# Redesigning a minibinder for an MPN domain-containing protein

Our target is an MPN domain-containing protein from unclassified Candidatus Omnitrophota.

Target sequence: MITQIIIPNEIQEKIIAHCLKNYPKEACGILAGKGGQAEIIYPLINISENPELCYLIDAKEQLKVFKEIRAKSLEITAIYHSHTHTEAYPSAKDLELAFYPDSFYVIVTLADKNKPKIRAFKIIEGKIKELNIKEKETNG

Starting minibinder: MEKKFLAFFLKKNSNEFYIYVISEKKAEKLIKANPNVTEDEEDGGEEYYFEDGDYDVYIVELR

Computed backbone of the complex, before any changes:
């Protein structure tokens, strides 16, 4: 069972930059890679009717991005989004949107825009497990 | 091991949708039950499309 997600610092910076650029609206996107390691970021458009409180990624956009990921022989590593006013923890709405049980869910909080925080979770059948984020695979 | 698929159910004329990860056996059952399946094979795997009532259904191979 994978207990950590690897997100290189460059990708973490891109996630946070995307989230800050969209403030006060929630940003969202997809990370792709292999073996729990993110390699590519797909920033996407939040189409929620209440974008400051919720995110929603269009279904055809998800299908399109998934096909691009598959064509690269990669897999979805994570779905990410931001919270602009609350902590980086899955809300009830976030649980409803967790369609990919094998994916990590990465949340950035901008409750303090000067100190963004990033957390990662697995969400399986409504159960939340927090995981460590590593910048690179550790070889012992 | 066994292939898995993503099933996208897009409600016609709506932003309502559902996405499931399903087994190969379940994908085969869904496809077999629908007589007007469009099959495609693009880079990266199998893809199937059909209509099921109010839904457009896409079944795509997961890697």
């Amino acid at each position: 069972m994978i207990t950590q997600i690897i997100i290189p610092n460059e990708i973490q910076e891109k996630i946070i930059a995307h989230c800050l650029k969209n403030y006060p609206k929630e940003a969202c996107g997809i990370l792709a890679g292999k073996g729990g390691q993110a390699e590519i970021i797909y920033p996407l458009i939040n189409i929620s009717e209440n974008p400051e409180l919720c995110y929603l990624i269009d279904a055809k956009e998800q299908l399109k991005v998934f096909k691009e990921i598959r064509a690269k022989s990669l897999e979805i590593t994570a779905i990410y989004h931001s919270h602009t006013h609350t902590e980086a923890y899955p809300s009830a709405k976030d649980l409803e949107l967790a369609f990919y049980p094998d994916s990590f869910y990465v949340i950035v909080t901008l409750a303090d825009k000067n100190k963004p925080k990033i957390r990662a979770f697995k969400i399986i059948e409504g159960k939340i497990k927090e995981l460590n984020i590593k910048e690179k695979e550790t070889n012992g | 091991m066994e292939k898995k698929f993503l099933a996208f159910f897009l409600k016609k004329n709506s932003n309502e949708f559902y996405i499931y990860v399903i087994s190969e056996k379940k994908a085969e059952k869904l496809i077999k039950a629908n007589p007007n399946v469009t099959e495609d094979e693009e880079d990266g795997g199998e893809e199937y499309y059909f209509e099921d009532g109010d839904y457009d259904v896409y079944i795509v191979e997961l890697r």

Every structure and binding outcome here is computed, and none is measured.

## Around the target's R70 and D102

Where G45→Y/R63→N is made, the binder's predicted affinity climbs sharply. Look at the target's R70. G45, on our fourth strand, hardly reaches it, whereas tyrosine lays a side chain against it. At the binder's tail, N63 keeps the old arginine's contact with R70 and adds a hydrogen bond to the target's L74 backbone. Removing a positive charge beside R70 may also help, but we cannot divide the credit. This mutant becomes the working design.

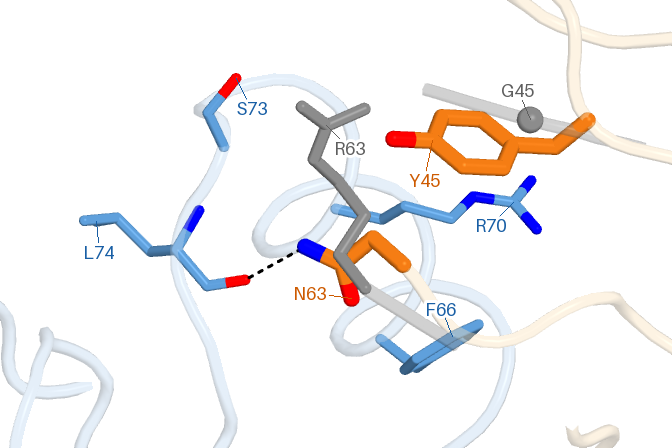
G45→Y/R63→N near the target's F66, R70, S73 and L74, with old side chains gray, new ones orange and target residues blue. Here and below, any dashes link polar atoms that lie close in one sampled model; a bond that most other predictions lack is treated as absent in the text.

What happens to predicted binding with K4→R is that it goes up. The lysine on our first strand only grazes the target's D102. Arginine forms a salt bridge with it, plausibly because its broad, charged tip suits a carboxylate. The binder's V21 also picks up contact with the target's P101. We carry R4 into the working design.

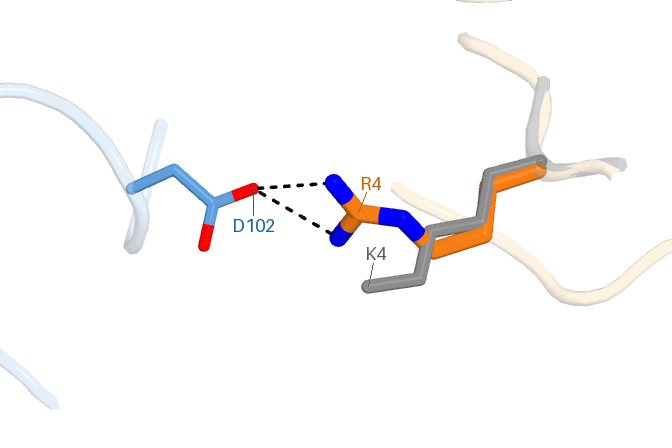
K4→R beside the target's D102.

## The sheet face and its margins

Our calculations indicate that F8→Y/N15→Y strongly disfavors complex formation. F8, on the first strand, rests against the target's Q62 and L63. Tyrosine keeps L63 and hydrogen-bonds to the target's Y100, but gives up Q62. In our neighboring loop, Y15 settles against the target's I47, which asparagine only skims. Elsewhere, our E47 and N63 both let go of R70, and the L74 hydrogen bond disappears. Those losses may outweigh the gains, and we keep neither substitution.

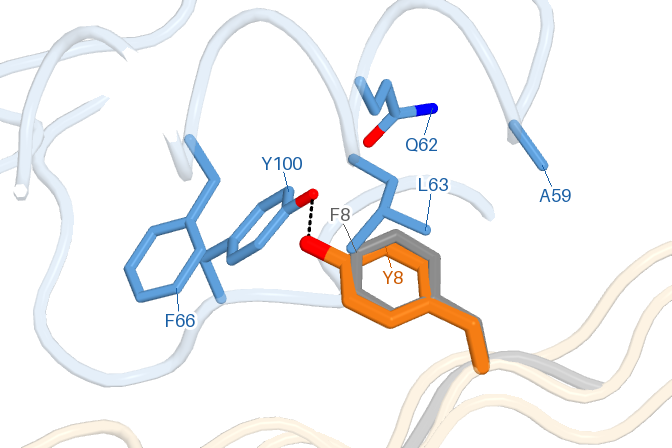
F8→Y among the target's A59, Q62, L63, F66 and Y100.

If Y18→V is tested, it should come out about level with the working design. This second-strand tyrosine has no lasting contact with the target, while valine touches the target's F99. The extra nonpolar contact brings no clear predicted benefit, so Y18 stays.

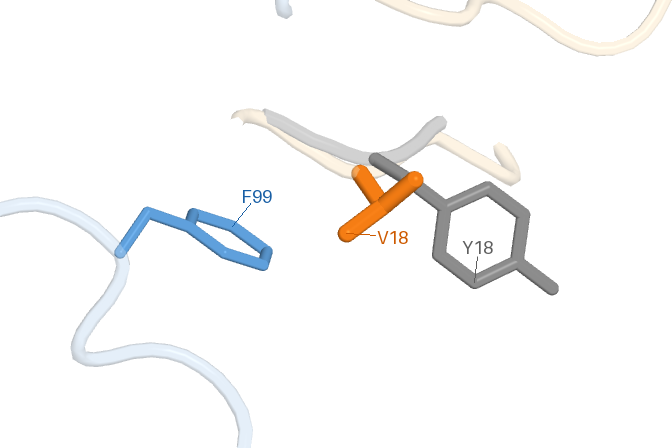
Y18→V next to the target's F99.

If we introduce Y45→D/L62→Y, the model shows much looser binding. Aspartate replaces the tyrosine's packing against the target's R70 with a salt bridge, and Y62, in our tail, meets the target's F66 as leucine does. But our E47 loses its own bridge to R70, and N63 loses both R70 and L74. Perhaps the new charge pair displaces a better arrangement, though the bulkier Y62 could also be responsible. We drop both.

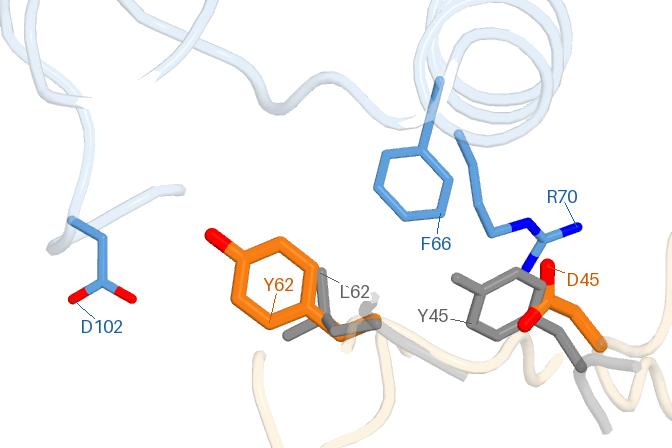
Y45→D/L62→Y with the target's F66, R70 and D102.

We check F17→Y/V60→A in silico, and it looks like a downgrade. On the second strand, tyrosine preserves the phenylalanine's contacts with the target's L56, A59 and F99, and adds hydrogen bonds to Q62 and the I57 backbone. Our E47 also gains packing against the target's K67. On the fifth strand, however, shrinking V60 keeps the target's F66 but surrenders L63. That lost coverage is a plausible cost, and the working design stands.

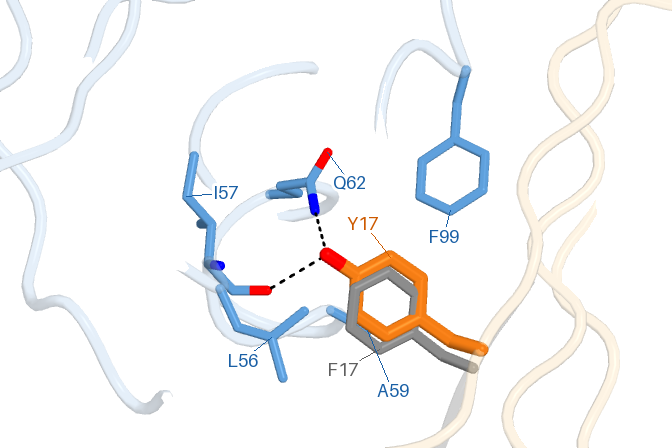
F17→Y near the target's L56, I57, A59, Q62 and F99.

Where N15→D/E42→Y is made, predicted affinity slips. Our loop residue N15 only brushes the target's I47 and L56, and aspartate there puts a negative charge close to the target's E49. On the third strand, E42 trades its salt bridge with the target's K67 for a tyrosine's faint touch on R70. Either the repulsion or the lost bridge could matter, so we set the pair aside.

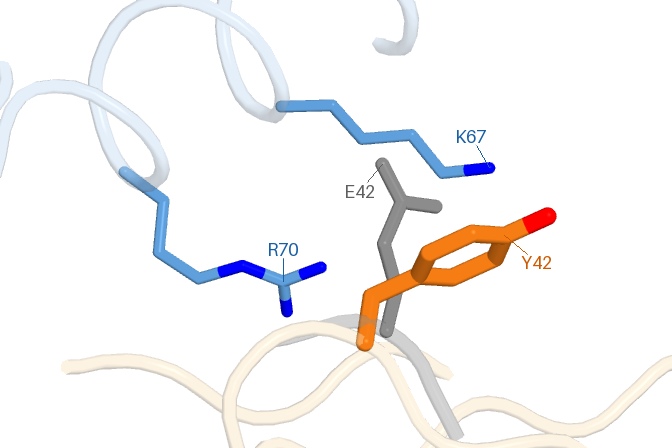
E42→Y near the target's K67 and R70.

What happens to computed binding with V21→P is that it goes down. Both residues sit against the target's P101, so the contacts do not explain this. Proline lacks a backbone NH and may disturb our second strand. We keep valine.

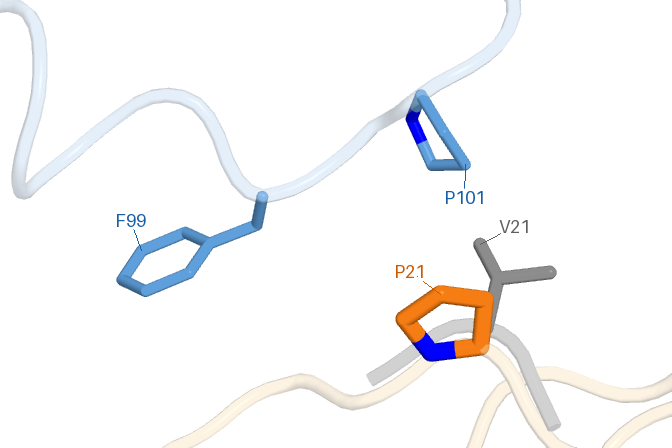
V21→P by the target's F99 and P101.

## Along the target's helix

Our calculations indicate that V60→A, on its own, strongly disfavors complex formation. Valine lies against the target's L63 and F66, while alanine manages only glancing contact with F66 and R70. A methyl group seems too small to fill this nonpolar spot. Notice that the predicted loss is milder when F17→Y accompanies it, so that tyrosine may partly compensate. V60 remains.

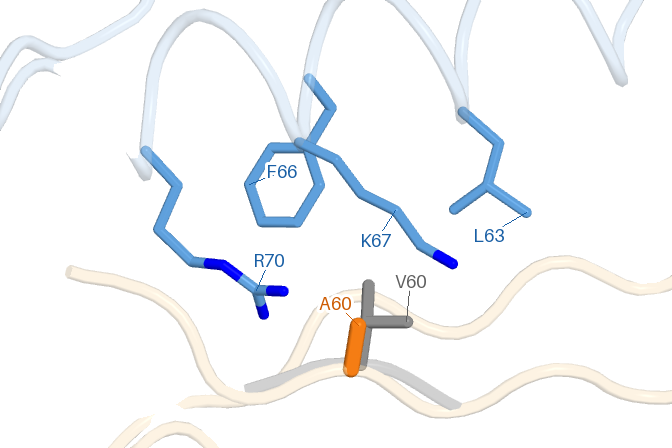
V60→A facing the target's L63, F66, K67 and R70.

If E47→K is tested, it should come out far behind the working design. This fourth-strand glutamate bridges to the target's K67 and R70. With lysine, the model cannot place the binder reliably, so we have no new contacts to read. The likely cause is a positive charge confronting a positive patch, and we retain E47.

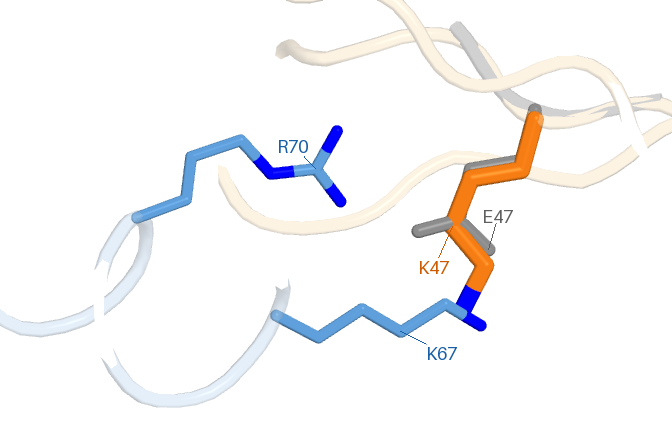
E47→K near the target's K67 and R70, with the mutant laid onto the working design's pose.

If we introduce Y58→R/E61→K, we expect much looser binding. Both positions are on our fifth strand, where Y58 covers the target's L63 and E61 takes part in a backbone hydrogen bond with R70. The mutant has no dependable docking arrangement. Losing the ring could hurt, as could adding positive charge near the target's basic helix. We cannot separate the two, and take neither.

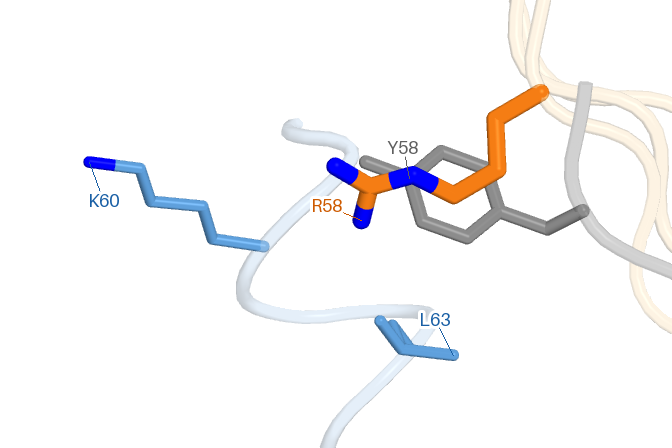
Y58→R near the target's K60 and L63.

We check E42→A/E46→N in silico, and it looks like a wash. Alanine gives up the salt bridge to the target's K67 and just grazes R70. Our fourth-strand position 46 is marginal to R70 with either residue. The E42 bridge therefore seems dispensable, which shifts suspicion in N15→D/E42→Y toward the aspartate or the tyrosine's bulk. The working design is unchanged.

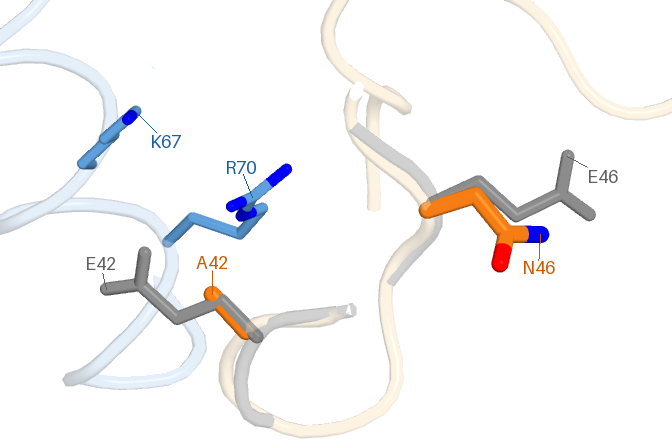
E42→A/E46→N beside the target's K67 and R70.

## Facing the target's loops

Where I19→N is made, predicted affinity falls steeply. I19, on our second strand, nestles against the target's F99 and Y100. With asparagine, the model finds no trustworthy binding position. A polar amide is probably a poor partner for those rings, and isoleucine also suits a strand better. We hold on to I19.

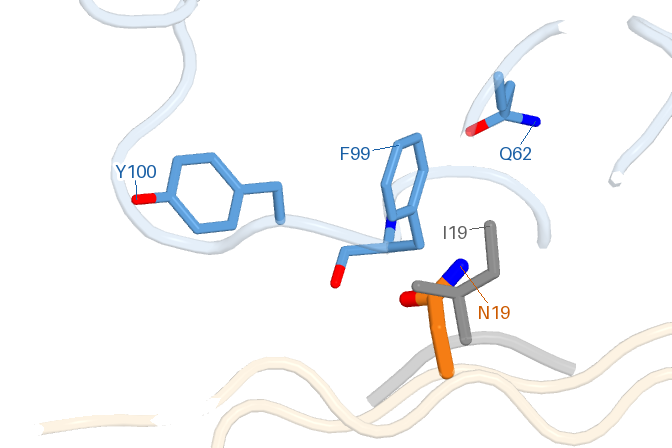
I19→N among the target's Q62, F99 and Y100.

What happens to modelled binding with V21→Y is that it drops. Valine touches the target's P101, whereas tyrosine leaves it for Y100 and D102. The large ring may simply not fit where valine sits, and its new neighbors do not appear to make up the difference. Valine stays.

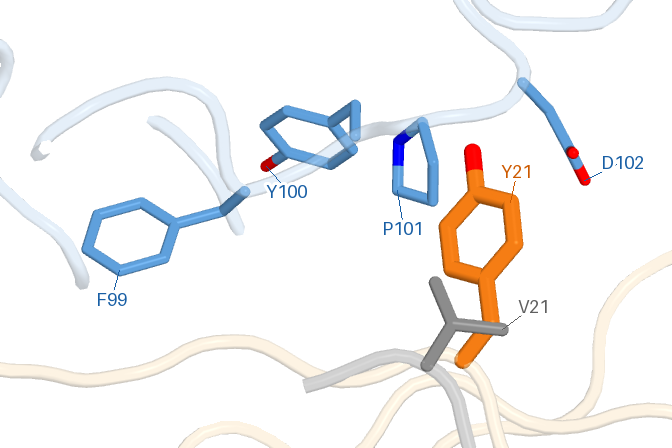
V21→Y with the target's F99, Y100, P101 and D102.

Our calculations indicate that F17→Y/N63→F disfavors complex formation. Y17 again keeps the target's L56, A59 and F99 and hydrogen-bonds to Q62 and the I57 backbone. At our tail, phenylalanine spreads over the target's R70, S73 and L74, but forfeits asparagine's hydrogen bond to the L74 backbone. That may be the cost, although we never see F17→Y alone. Neither substitution goes forward.

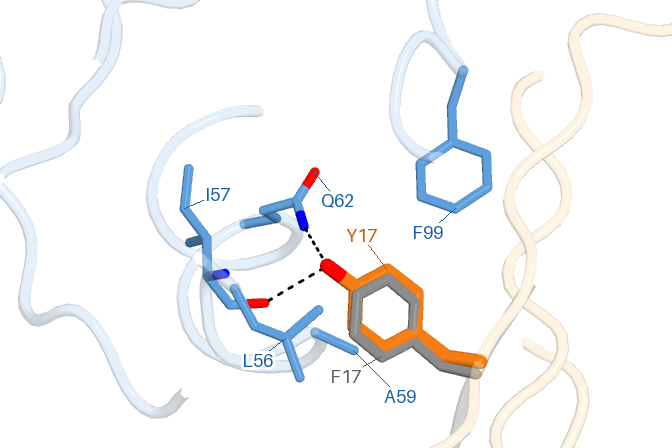
F17→Y alongside the target's L56, I57, A59, Q62 and F99.

If V21→R is tested, it should come out far behind the working design. Arginine still reaches the target's P101, but our F17 loses contact with the target's F99. A long, charged side chain may shift how the strand sits against this loop. Evidently touching P101 is not enough, and we stay with valine.

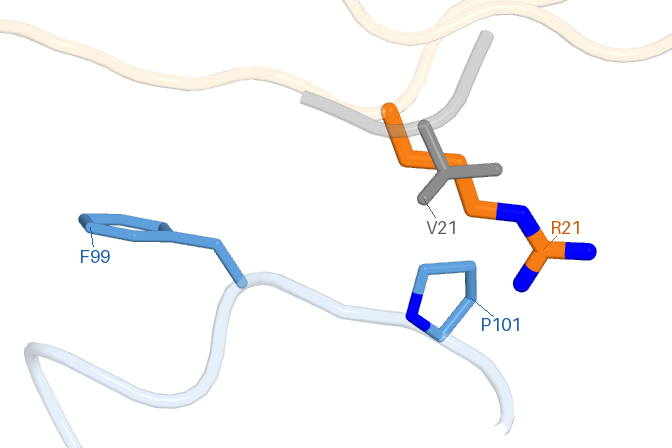
V21→R near the target's F99 and P101.

If we introduce R4→H/L6→I, the prediction is much looser binding. Both changes are on our first strand. Histidine, shorter and mostly neutral, loses the salt bridge to the target's D102 and finds no stable partner. Leucine spans the target's F66 and Y100, while isoleucine holds only F66. Our N63 also releases R70 and L74. With losses at both positions we cannot single one out, and we keep R4 and L6.

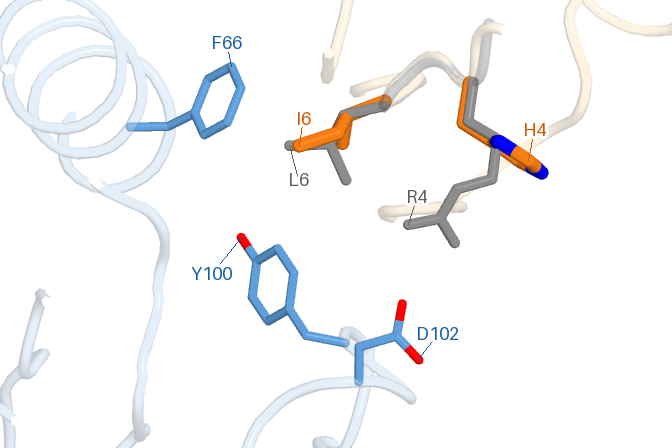
R4→H/L6→I with the target's F66, Y100 and D102.

We check N15→W in silico, and it looks like a major downgrade. Where asparagine only skims the target's I47 and L56, tryptophan leans on L56 and E49 and hydrogen-bonds to E49. Yet our N63 again loses R70 and the L74 backbone. Bulk in this loop may tilt the binder and loosen its tail, which would also fit the mutant containing N15→Y. We leave N15 alone.

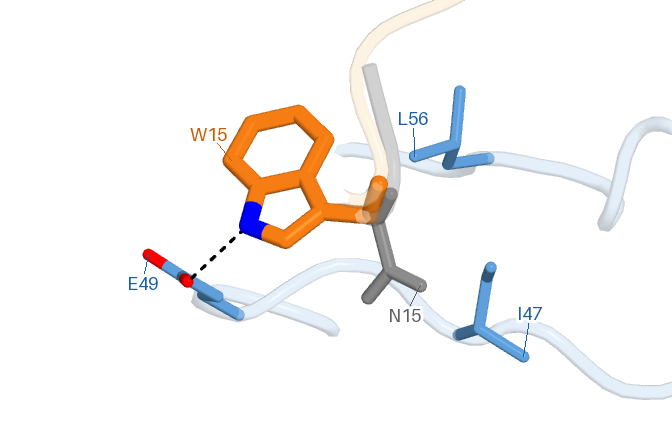
N15→W among the target's I47, E49 and L56.

Where V21→A/E46→Q is made, predicted affinity drops sharply. Alanine loses the target's P101 and makes no consistent contact, while glutamine, like glutamate, hardly reaches the target's R70. Position 21 is the likelier culprit, since another amide at 46 is tolerated in E42→A/E46→N, but this pair does not prove it. We adopt neither.

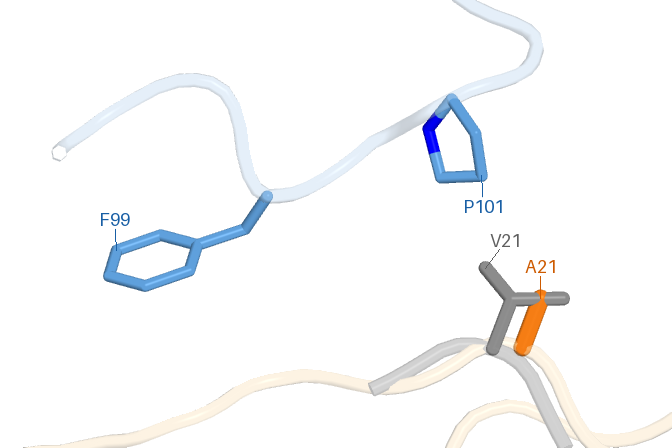
V21→A near the target's F99 and P101.

## The whole interface

The best design overall carries K4→R/G45→Y/R63→N. It is predicted to bind far better than the starting minibinder, and the model is confident in its interface.

Final sequence: MEKRFLAFFLKKNSNEFYIYVISEKKAEKLIKANPNVTEDEEDGYEEYYFEDGDYDVYIVELN

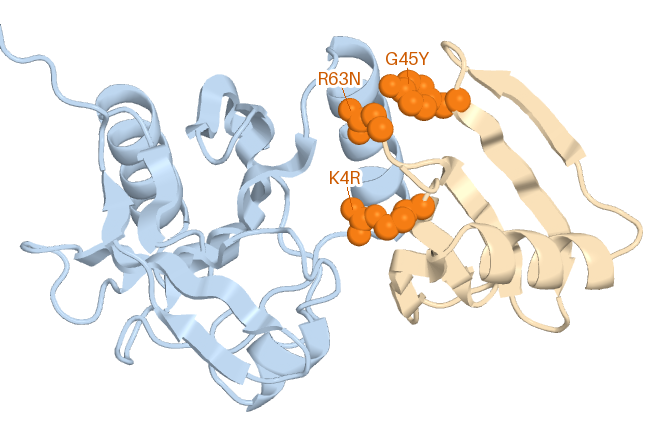
The final complex, with the target pale blue, the binder pale orange and side chains that differ from the start as orange spheres.

So what does this target want? The predictions favor a largely nonpolar sheet face. The binder's V60 needs enough bulk to cover the target's L63 and F66, and I19 needs a hydrophobic side chain for F99 and Y100. Against P101, compact, branched V21 does better than every replacement tried. Our L6, F8, L10, F17, Y58 and L62 complete the surface, though none is changed in isolation.

Around that surface, the predictions favor matched charges: arginine at binder position 4 for the target's D102, and glutamate at 47 for K67 and R70. They also favor Y45 and N63 together around R70, with the asparagine bonding to the L74 backbone and E61 adding a backbone hydrogen bond to R70. Binder positions 18, 42 and 46 appear more forgiving.

The predictions argue against positive charge facing K67 and R70, against shrinking V60 or making I19 polar, and against bulk at binder positions 15 and 21. And when a substitution adds a contact, look at the rest of the interface, because here a local gain repeatedly comes with a weaker modelled hold around R70.